# Shaping a nanobody around a target tryptophan

A tryptophan sits in a loop, flanked by two aspartates and close to a short helix. It marks the site explored here on a BspA family leucine-rich repeat surface protein from Enterocloster, whose sequence may represent just one domain. All structures and binding effects come from computation, not measurement.

Target: MWSEMIVTLKPINIGALADWDTGNVTDMSSMFDGCSSLTDLNALINWDTSAVNNMKAMFNGISQLTDTSALNDWDILNTSNFTNMFLNCPSHPEFTKRPGTWDGNGTFIPSA

Starting nanobody: QVQLQESGGGLVQAGGSLRLSCAASGQNISTFIMGWFRQAPGKEREFVALIGPKGRRTYYADSVQGRFTISRDNAETTVYLQMNSLKPEDTAVYYCAALGLPRRGGPALRLYWGQGTQVTVSS

The predicted pose of the binder on its target:
């Protein structure tokens, strides 16, 4: 399992992911769900998220994730599903490219 | 689907060297994170080494750091583990692993395992 690989492999940070070509990915739902050993998302700062439609529960349950600012500049204009994206996380990003608010369940609600 | 087949295992004396290969087929793995894990009898499968999609970033378990080298050849769709200064504690079945994004659409992550190759290090 992906989450087992991240959680049980303490010396591995997600730095290996920095070089992934994400520009054609449309669904990132649950990608890091339950990856409770993660403490930051800096490897993801340069990901191309412009094609992503679904981010449901992408970072659910990452209880040590206190700094999510690496995601602030993500292009999330095509994303229609943010449900529980940061549920059970101590922090969420402040998206710079799309206005909106965060609810109490870690769901981003884009402005009308 | 990705199919992974390890080779290069065998019996080697302590202090010796061995090179494992992992041949991939099915999908192009050039965008996959590749790795090696091992499992000794009665133990949980443990991480050995990981290499990023472009081969620039490598990560090792503390127990193998400085002795083992992971590398990849994306043109040949093959991942290698060079194991030097082998110890009896390195005795295990070694598994190749691949983690990748689909080229287009669908849920992002897929994890694939090989069948394993036995490495036995005698004292």
């Amino acid at each position: 399992m992906w989450s087992e690989m991240i959680v049980t492999l303490k010396p591995i940070n997600i730095g290996a992911l920095a070089d992934w070509d994400t520009g054609n990915v449309t669904d990132m739902s649950s990608m890091f769900d339950g990856c409770s050993s993660l403490t930051d998302l800096n490897a993801l700062i340069n990901w191309d998220t412009s094609a992503v439609n679904n981010m449901k529960a992408m970072f659910n349950g990452i209880s040590q994730l206190t700094d999510t600012s690496a995601l602030n500049d993500w292009d999330i204009l095509n994303t229609s599903n943010f449900t529980n994206m940061f549920l059970n996380c101590p922090s969420h990003p402040e998206f710079t490219k799309r206005p909106g608010t965060w609810d109490g369940n870690g769901t981003f609600i884009p402005s009308a | 689907q990705v199919q992974l087949q390890e080779s290069g295992g065998g019996l080697v004396q302590a202090g010796g060297s061995l090179r494992l290969s992992c041949a991939a087929s099915g999908q192009n793995i050039s965008t996959f994170i590749m790795g090696w894990f091992r499992q000794a009898p009665g133990k949980e499968r443990e991480f050995v080494a990981l290499i990023g999609p472009k081969g620039r970033r490598t990560y090792y378990a503390d127990s193998v750091q400085g002795r083992f080298t992971i590398s990849r050849d994306n043109a040949e769709t093959t991942v290698y583990l060079q194991m030097n200064s082998l110890k009896p504690e390195d005795t295990a079945v070694y598994y190749c692993a691949a983690l990748g994004l689909p080229r287009r659409g669908g849920p992002a992550l897929r994890l694939y395992w090989g069948q394993g190759t036995q490495v036995t290090v005698s004292s």

Numbering runs sequentially along each chain rather than following an antibody scheme. Substitutions are always in the binder, and each candidate is compared with the working design, the best so far.

## Pro53Met/Lys54Tyr/Arg103Ser/Ala108Val

Q: In CDR2, Pro53 rests on the target's Asp19 and Trp20, and Lys54 on Asp19. In CDR3, Arg103 grazes the target's Asn24, and Ala108 its Asp27 and Met31. How would this candidate fare?

A: Likely far worse than the working design. No reliable pose emerges. Losing a rigid proline and a positive charge near an aspartate could both hurt, but the substitutions cannot be judged separately.

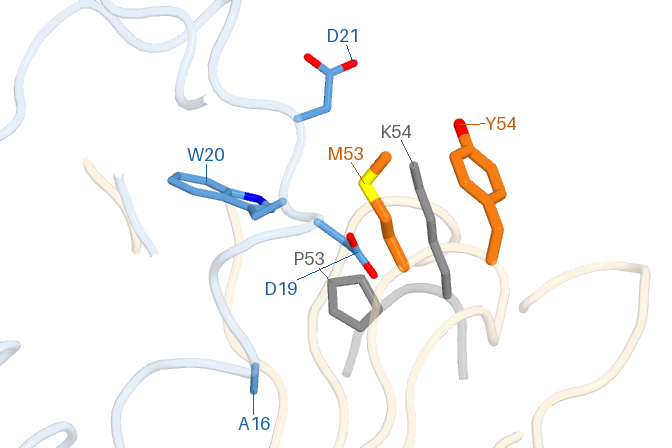
Pro53Met/Lys54Tyr near the target's Asp19 and Trp20, with old side chains gray, new ones orange and target residues blue. These views use one predicted model apiece and draw its polar contacts as dashes; some don't hold up in repeat predictions, and the text doesn't count them.

## Gly52Asp/Leu99His/Gly100Lys/Leu109Pro

Q: Gly52 skims the target's Ala16, and Gly100 its Trp20. Leu99 and Leu109 both meet the target's Trp2 and Trp20, with Leu109 also reaching Met31. What happens to binding?

A: It likely drops sharply, and the binder cannot be placed with confidence. Polar groups and a proline may disrupt the hydrophobic cover over the target's tryptophans.

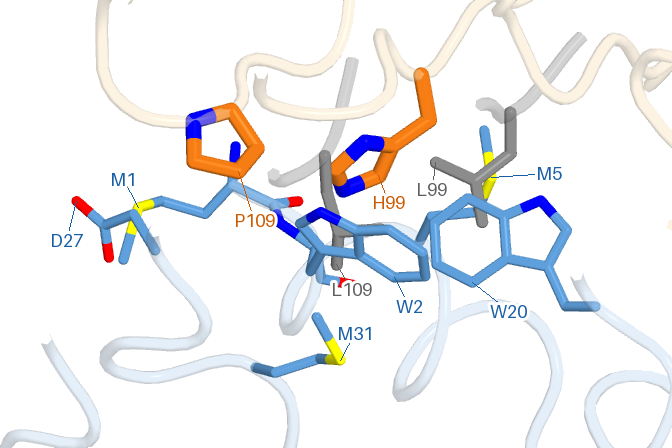
Leu99His/Leu109Pro near the target's Trp2, Trp20 and Met31.

## Gly106Tyr

Q: Gly106 in CDR3 brushes the target's Thr26 and Asp27. Where does Gly106Tyr land relative to the working design?

A: Above it in the prediction, so it becomes the working design. Tyr106 makes no lasting contact. Elsewhere, Leu50 gains the target's Leu9 and Ala16, Lys54 forms a salt bridge with its Asp21, and Leu111 leaves its Met1. Any benefit seems indirect.

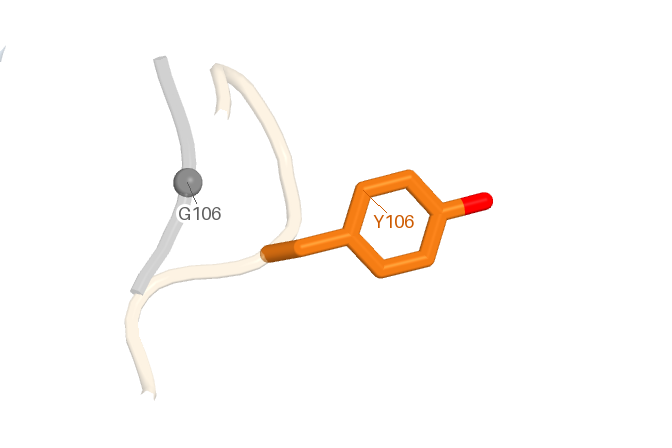
Gly106Tyr, with no target residue near enough to draw.

## Leu99Met

Q: Leu99 in CDR3 now lies against the target's Met5 and Trp20. Were the binder to carry Leu99Met, how would it fare?

A: Likely worse. Met99 keeps both partners and adds the target's Leu9, but Lys54 loses its salt bridge. In this setting, the extra reach may not repay that loss.

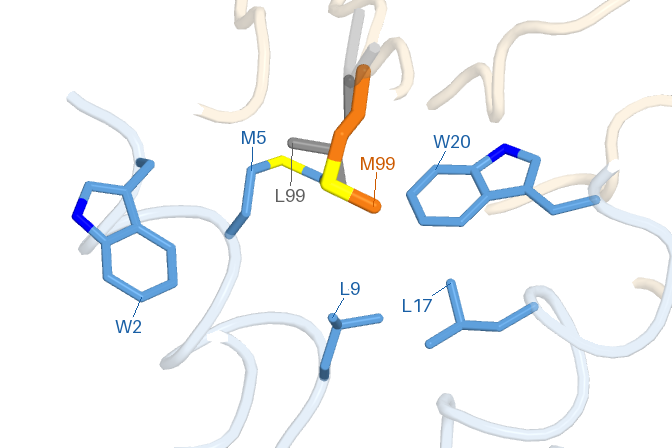
Leu99Met near the target's Met5, Leu9 and Trp20.

## Lys54Arg/Leu101Met/Pro102Leu/Ala108Phe

Q: Lys54 pairs with the target's Asp21, Leu101 covers its Trp20 and Val25, and Pro102 meets its Met31. Ala108 has no regular partner. What happens to binding?

A: It likely goes down. Met101 keeps only the target's Trp20, while Arg54, Leu102 and Phe108 find no stable partners. Leu50 also loses its packing, although Trp113 gains the target's Thr8. The larger side chains apparently yield a sparser interface.

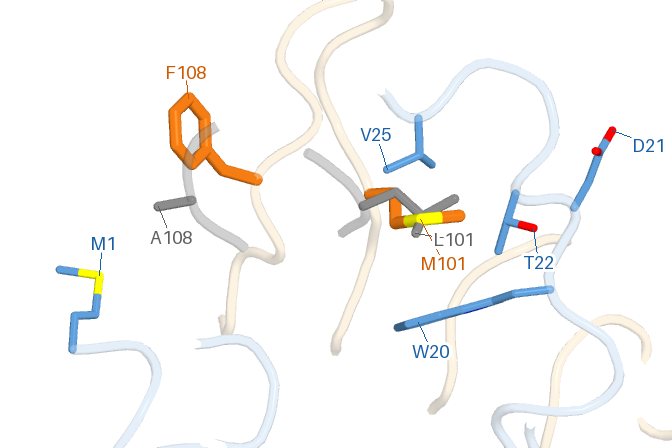
Leu101Met/Ala108Phe with the target's Trp20, Thr22 and Val25.

## Thr31Asn/Arg57Lys/Leu111Phe

Q: Thr31 in CDR1 hydrogen-bonds through its backbone to the target's Trp20. Arg57 forms a salt bridge with the target's Asp19, and Leu111 grazes its Met5. Where does this candidate land?

A: Above the working design by prediction, and all three substitutions carry forward. Asn31 keeps the backbone bond, packs against the target's Asp21 and hydrogen-bonds to that residue's backbone. Lys57 lies on the target's Ala18 and Asp19, and Phe111 brushes its Ser3. Positions 54 and 57 lose their salt bridges. The new hydrogen bond may compensate, though its effect is not isolated.

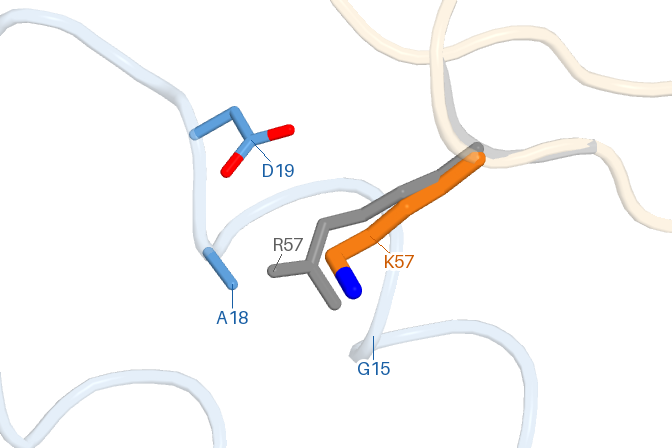
Arg57Lys beside the target's Ala18 and Asp19.

## Leu99Met with Asn31, Lys57 and Phe111 in place

Q: Here Leu99 leans on the target's Trp20. How would Leu99Met fare in this background?

A: Likely on par, so the working design stays. Met99 trades the target's Trp20 for Trp2 and Met5, and Tyr59 picks up the target's Ile12. One hydrophobic contact patch seems to stand in for another, and this time Lys54 has no salt bridge to lose.

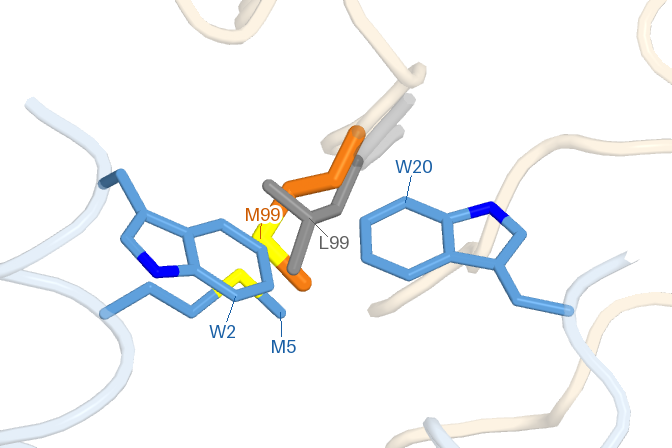
Leu99Met among the target's Trp2, Met5 and Trp20.

## Leu99Met/Gly100Ala/Tyr106Gly/Pro107Ala

Q: Leu99 rests on the target's Trp20, which Gly100 just reaches. Tyr106 and Pro107 have no consistent partners. What happens to binding with this CDR3?

A: It likely goes up, and this becomes the working design. Met99 spans the target's Met5 and Trp20, and Ala100 still grazes Trp20. Ala107 settles on the target's Asp27, which the restored Gly106 skims. Lys57 leaves the target's Asp19, and Tyr59 loses a hydrogen bond to the backbone of its Ala16. Small residues may let the loop sit closer, but the credit belongs to the whole set.

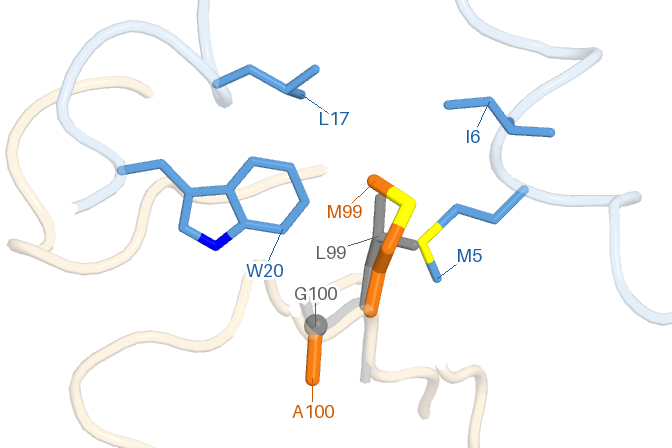
Leu99Met/Gly100Ala near the target's Met5, Leu17 and Trp20.

## Gly52His

Q: Gly52 in CDR2 lightly touches the target's helix at Ala16. Where does Gly52His land?

A: Far below the working design in the model, with no dependable pose. Glycine probably allows a close approach or a backbone turn that a side chain would obstruct, which also fits the earlier Asp52 candidate.

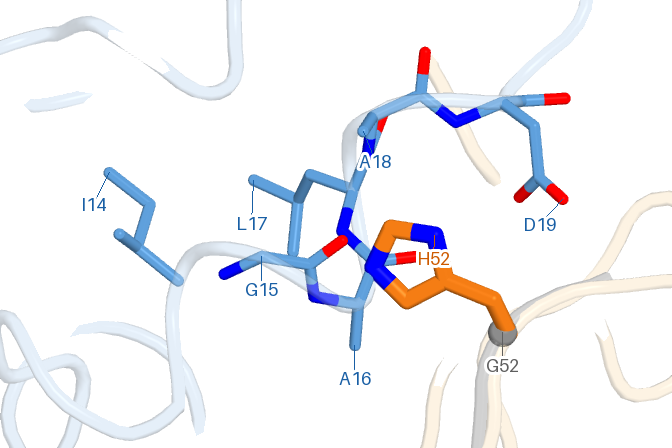
Gly52His laid onto the working design's pose, beside the target's Gly15, Ala16 and Leu17.

## Ile51Thr

Q: Ile51 in CDR2 makes no sustained target contact. Were the binder to carry Ile51Thr, how would it fare?

A: Likely about the same, and Ile51 is retained. Thr51 also stays clear of the target, which probably explains why its polarity matters little.

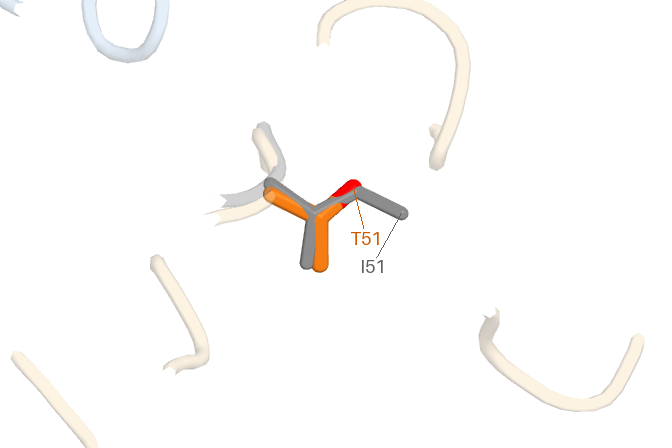
Ile51Thr, with no target residue within drawing range.

## Ile33Leu/Tyr59Asn/Gly105Leu

Q: Ile33 in CDR1 sits against the target's Ala16, Leu17 and Trp20. Tyr59 covers the target's Asn13, Gly15 and Ala16, and Gly105 skims its Thr26. What happens to binding?

A: It likely falls. Leu33 keeps the same partners, Asn59 hydrogen-bonds to the backbone of Tyr59's former partners and to the target's Asn13 itself, and Leu105 holds no contact. The pose shifts, separating Pro102, Ala107 and Leu109 from the target's Met31, Asp27 and Trp20, respectively. Added hydrogen bonds apparently cannot offset the lost CDR3 packing.

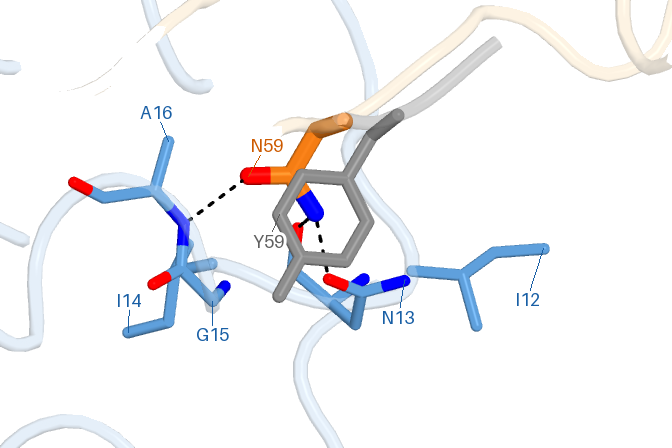
Tyr59Asn near the target's Asn13, Gly15 and Ala16.

## Pro53Ile

Q: Pro53 lies against the target's Asp19 and Trp20. Where does Pro53Ile land?

A: Below the working design, as computed. Ile53 keeps those partners, but the pose moves. Lys57 gains a salt bridge to the target's Asp19, and Leu109 a backbone hydrogen bond to its Met31 and packing on its Phe32, while Ala107 leaves its Asp27. These contacts do not explain the drop, though proline may help hold CDR2 in shape.

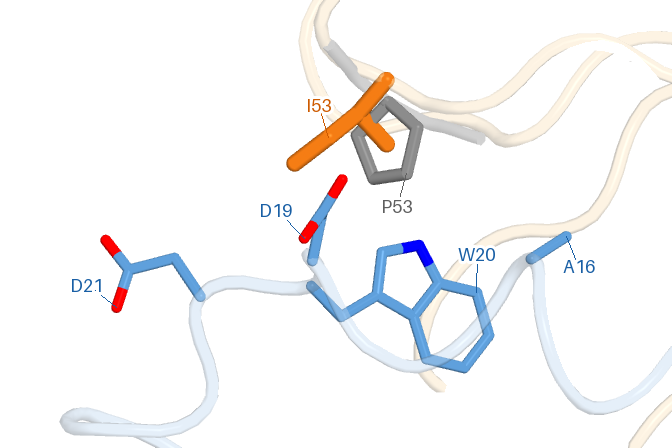
Pro53Ile beside the target's Asp19 and Trp20.

## Leu50Trp/Arg56Thr/Pro102Glu

Q: Leu50 touches the target's Ala16, Arg56 forms a salt bridge with its Asp19, and Pro102 rests on its Met31. How would this candidate fare?

A: Likely worse. Trp50 reaches the target's Thr8 and Ile12, hydrogen-bonding to the Thr8 backbone, but Thr56 only grazes the target's Asp19, and Glu102 its Val25. Lys57, Met99 and Arg103 gain packing, while Ala107 loses it. Removing a positive charge and adding a negative one probably suits this acidic site poorly.

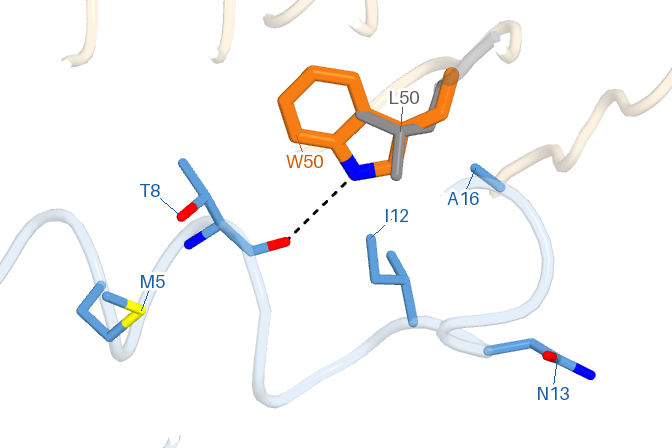
Leu50Trp near the target's Thr8, Ile12 and Ala16.

## Ile33Phe/Lys54Leu/Gly106Ser

Q: Ile33 meets the target's Ala16, Leu17 and Trp20, Lys54 lies on its Asp19, and Gly106 brushes its Asp27. What happens to binding?

A: It likely falls steeply. Phe33 and Leu54 keep their partners, and Ser106 skims the target's Thr26 and Asp27. Despite gains that include a Lys57 salt bridge, Tyr59, Pro102 and Leu109 lose the target's Gly15, Met31 and Trp20, respectively. The bulky ring may crowd the interface, but it is not tested alone.

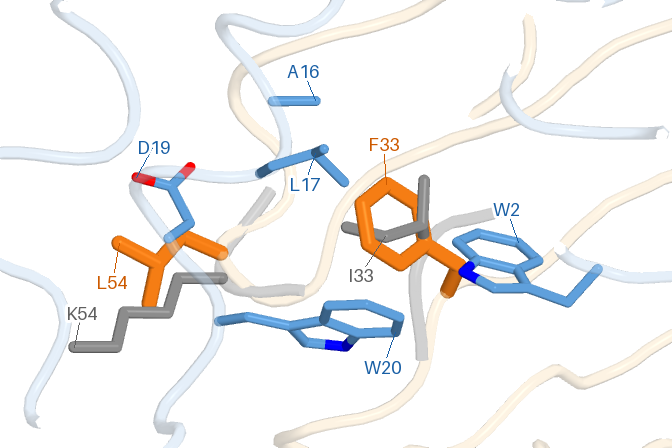
Ile33Phe/Lys54Leu with the target's Ala16, Leu17, Asp19 and Trp20.

## Leu50Tyr/Lys54Tyr/Leu101Met/Ala107Arg

Q: Leu50, Lys54 and Ala107 touch the target's Ala16, Asp19 and Asp27, respectively, while Leu101 covers its Trp20, Thr22 and Val25. Where does this candidate land?

A: Far below the working design in the prediction, with a shifted pose. Tyr50 meets the target's Asn13, which Tyr59 loses. Met101 exchanges the target's Thr22 for Met31 and Trp47, Tyr54 has no firm partner, and Arg107 makes only glancing contacts. The combined bulk may unseat the binder.

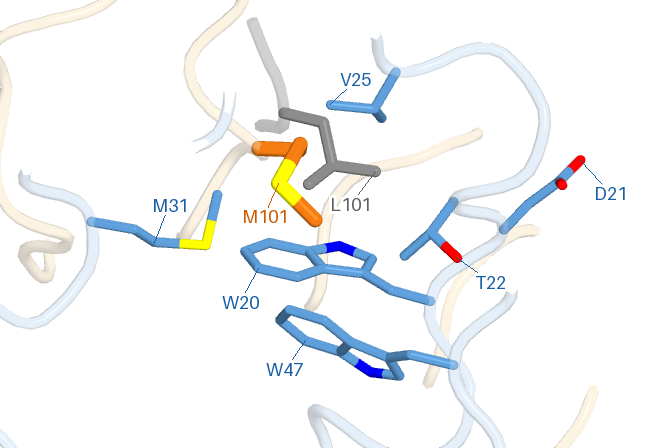
Leu101Met among the target's Trp20, Val25, Met31 and Trp47.

## Ile33Asn/Gly52Ser/Lys54Glu/Lys57Arg

Q: Ile33 fits against the target's Ala16, Leu17 and Trp20, and Gly52 skims its Ala16. Lys54 and Lys57 touch the target's Asp19 and Ala18, respectively. How would this candidate fare?

A: Likely far worse, with no trustworthy pose. A polar group in a hydrophobic spot, a side chain at position 52 and a negative charge beside an aspartate are all plausible causes.

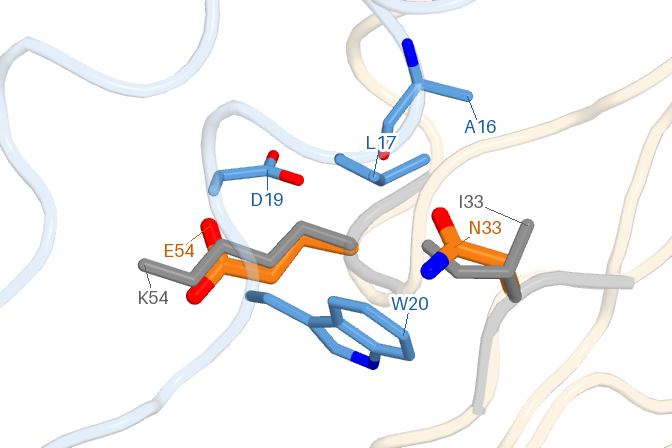
Ile33Asn/Lys54Glu laid onto the working design's pose, near the target's Leu17, Asp19 and Trp20.

## Leu101Tyr

Q: Leu101 in CDR3 nestles among the target's Trp20, Thr22 and Val25. What happens to binding with Leu101Tyr?

A: It likely drops a long way. Tyr101 keeps the target's Trp20 and Val25 but loses Thr22, the pose shifts, and Ala107 leaves the target's Asp27. The ring seems the wrong size and shape for this space.

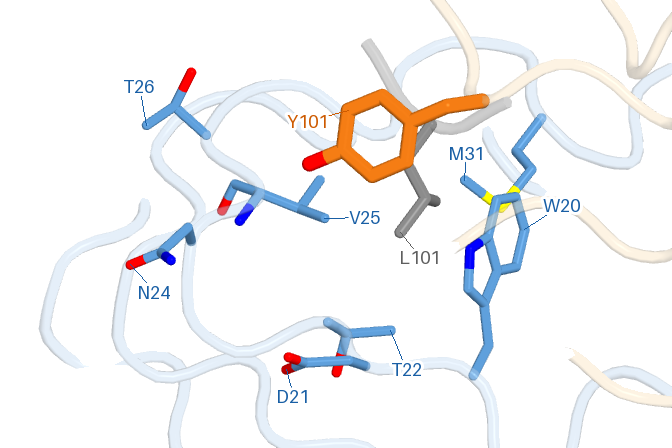
Leu101Tyr beside the target's Trp20, Thr22 and Val25.

## Leu101Ile

Q: Starting from the same leucine against the target's Trp20, Thr22 and Val25, where does its isomer, Leu101Ile, land?

A: Below the working design, by prediction. Ile101 retains those partners, and Lys57 and Trp113 gain the target's Asp19 and Met5, respectively, yet the pose shifts. The contacts alone do not explain the decline. Branching nearer the backbone may spoil the fit, suggesting that shape matters as well as size.

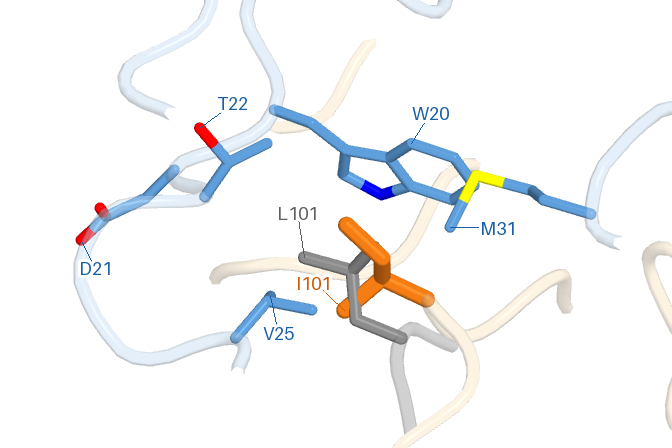
Leu101Ile beside the target's Trp20, Thr22 and Val25.

## What the predictions favor

The best design differs from the start by Thr31Asn/Arg57Lys/Leu99Met/Gly100Ala/Pro107Ala/Leu111Phe. It is predicted to be far better than the start, with moderate confidence in its modelled interface.

Final nanobody: QVQLQESGGGLVQAGGSLRLSCAASGQNISNFIMGWFRQAPGKEREFVALIGPKGRKTYYADSVQGRFTISRDNAETTVYLQMNSLKPEDTAVYYCAAMALPRRGGAALRFYWGQGTQVTVSS

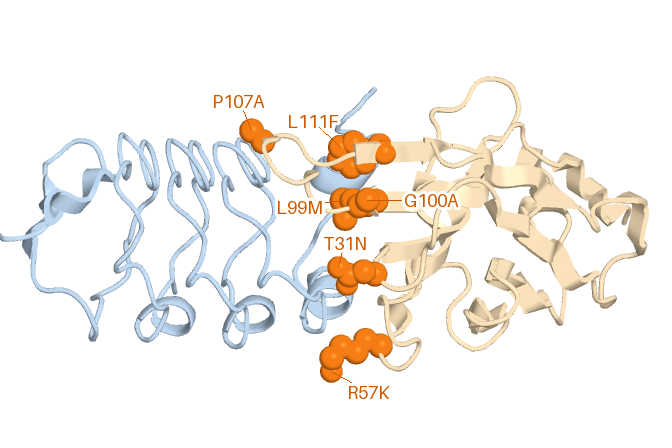
The final complex, with the target pale blue, the binder pale orange and side chains that differ from the start as orange spheres.

The predictions favor a closely fitted nonpolar surround for the target's Trp20, supplied by the binder's Ile33, Pro53, Met99, Leu101 and Leu109. Single substitutions support proline at 53, leucine at 101 and glycine at neighboring position 52. Methionine at 99 depends on context and improves nothing alone.

Around that center, the model places the binder's Asn31 in hydrogen bonds with the target's Trp20 and Asp21, and Leu50 and Tyr59 against its Ala16. Phe37 and Phe111 cover the target's Met5, while Pro102 meets its Met31 and the small Ala107 its Asp27. Positive charge appears to suit the edges, where Arg56 pairs with the target's Asp19 and framework Arg45 with its Glu4. Most of these roles are inferred from contacts or grouped substitutions.

The predictions argue against a side chain at binder position 52 and against bulk or altered branching at 101. More tentatively, they disfavor polar replacements around the target's Trp20 and acidic residues near its aspartates. Extra contacts repeatedly fail to pay off when the pose shifts or CDR3 loses its packing.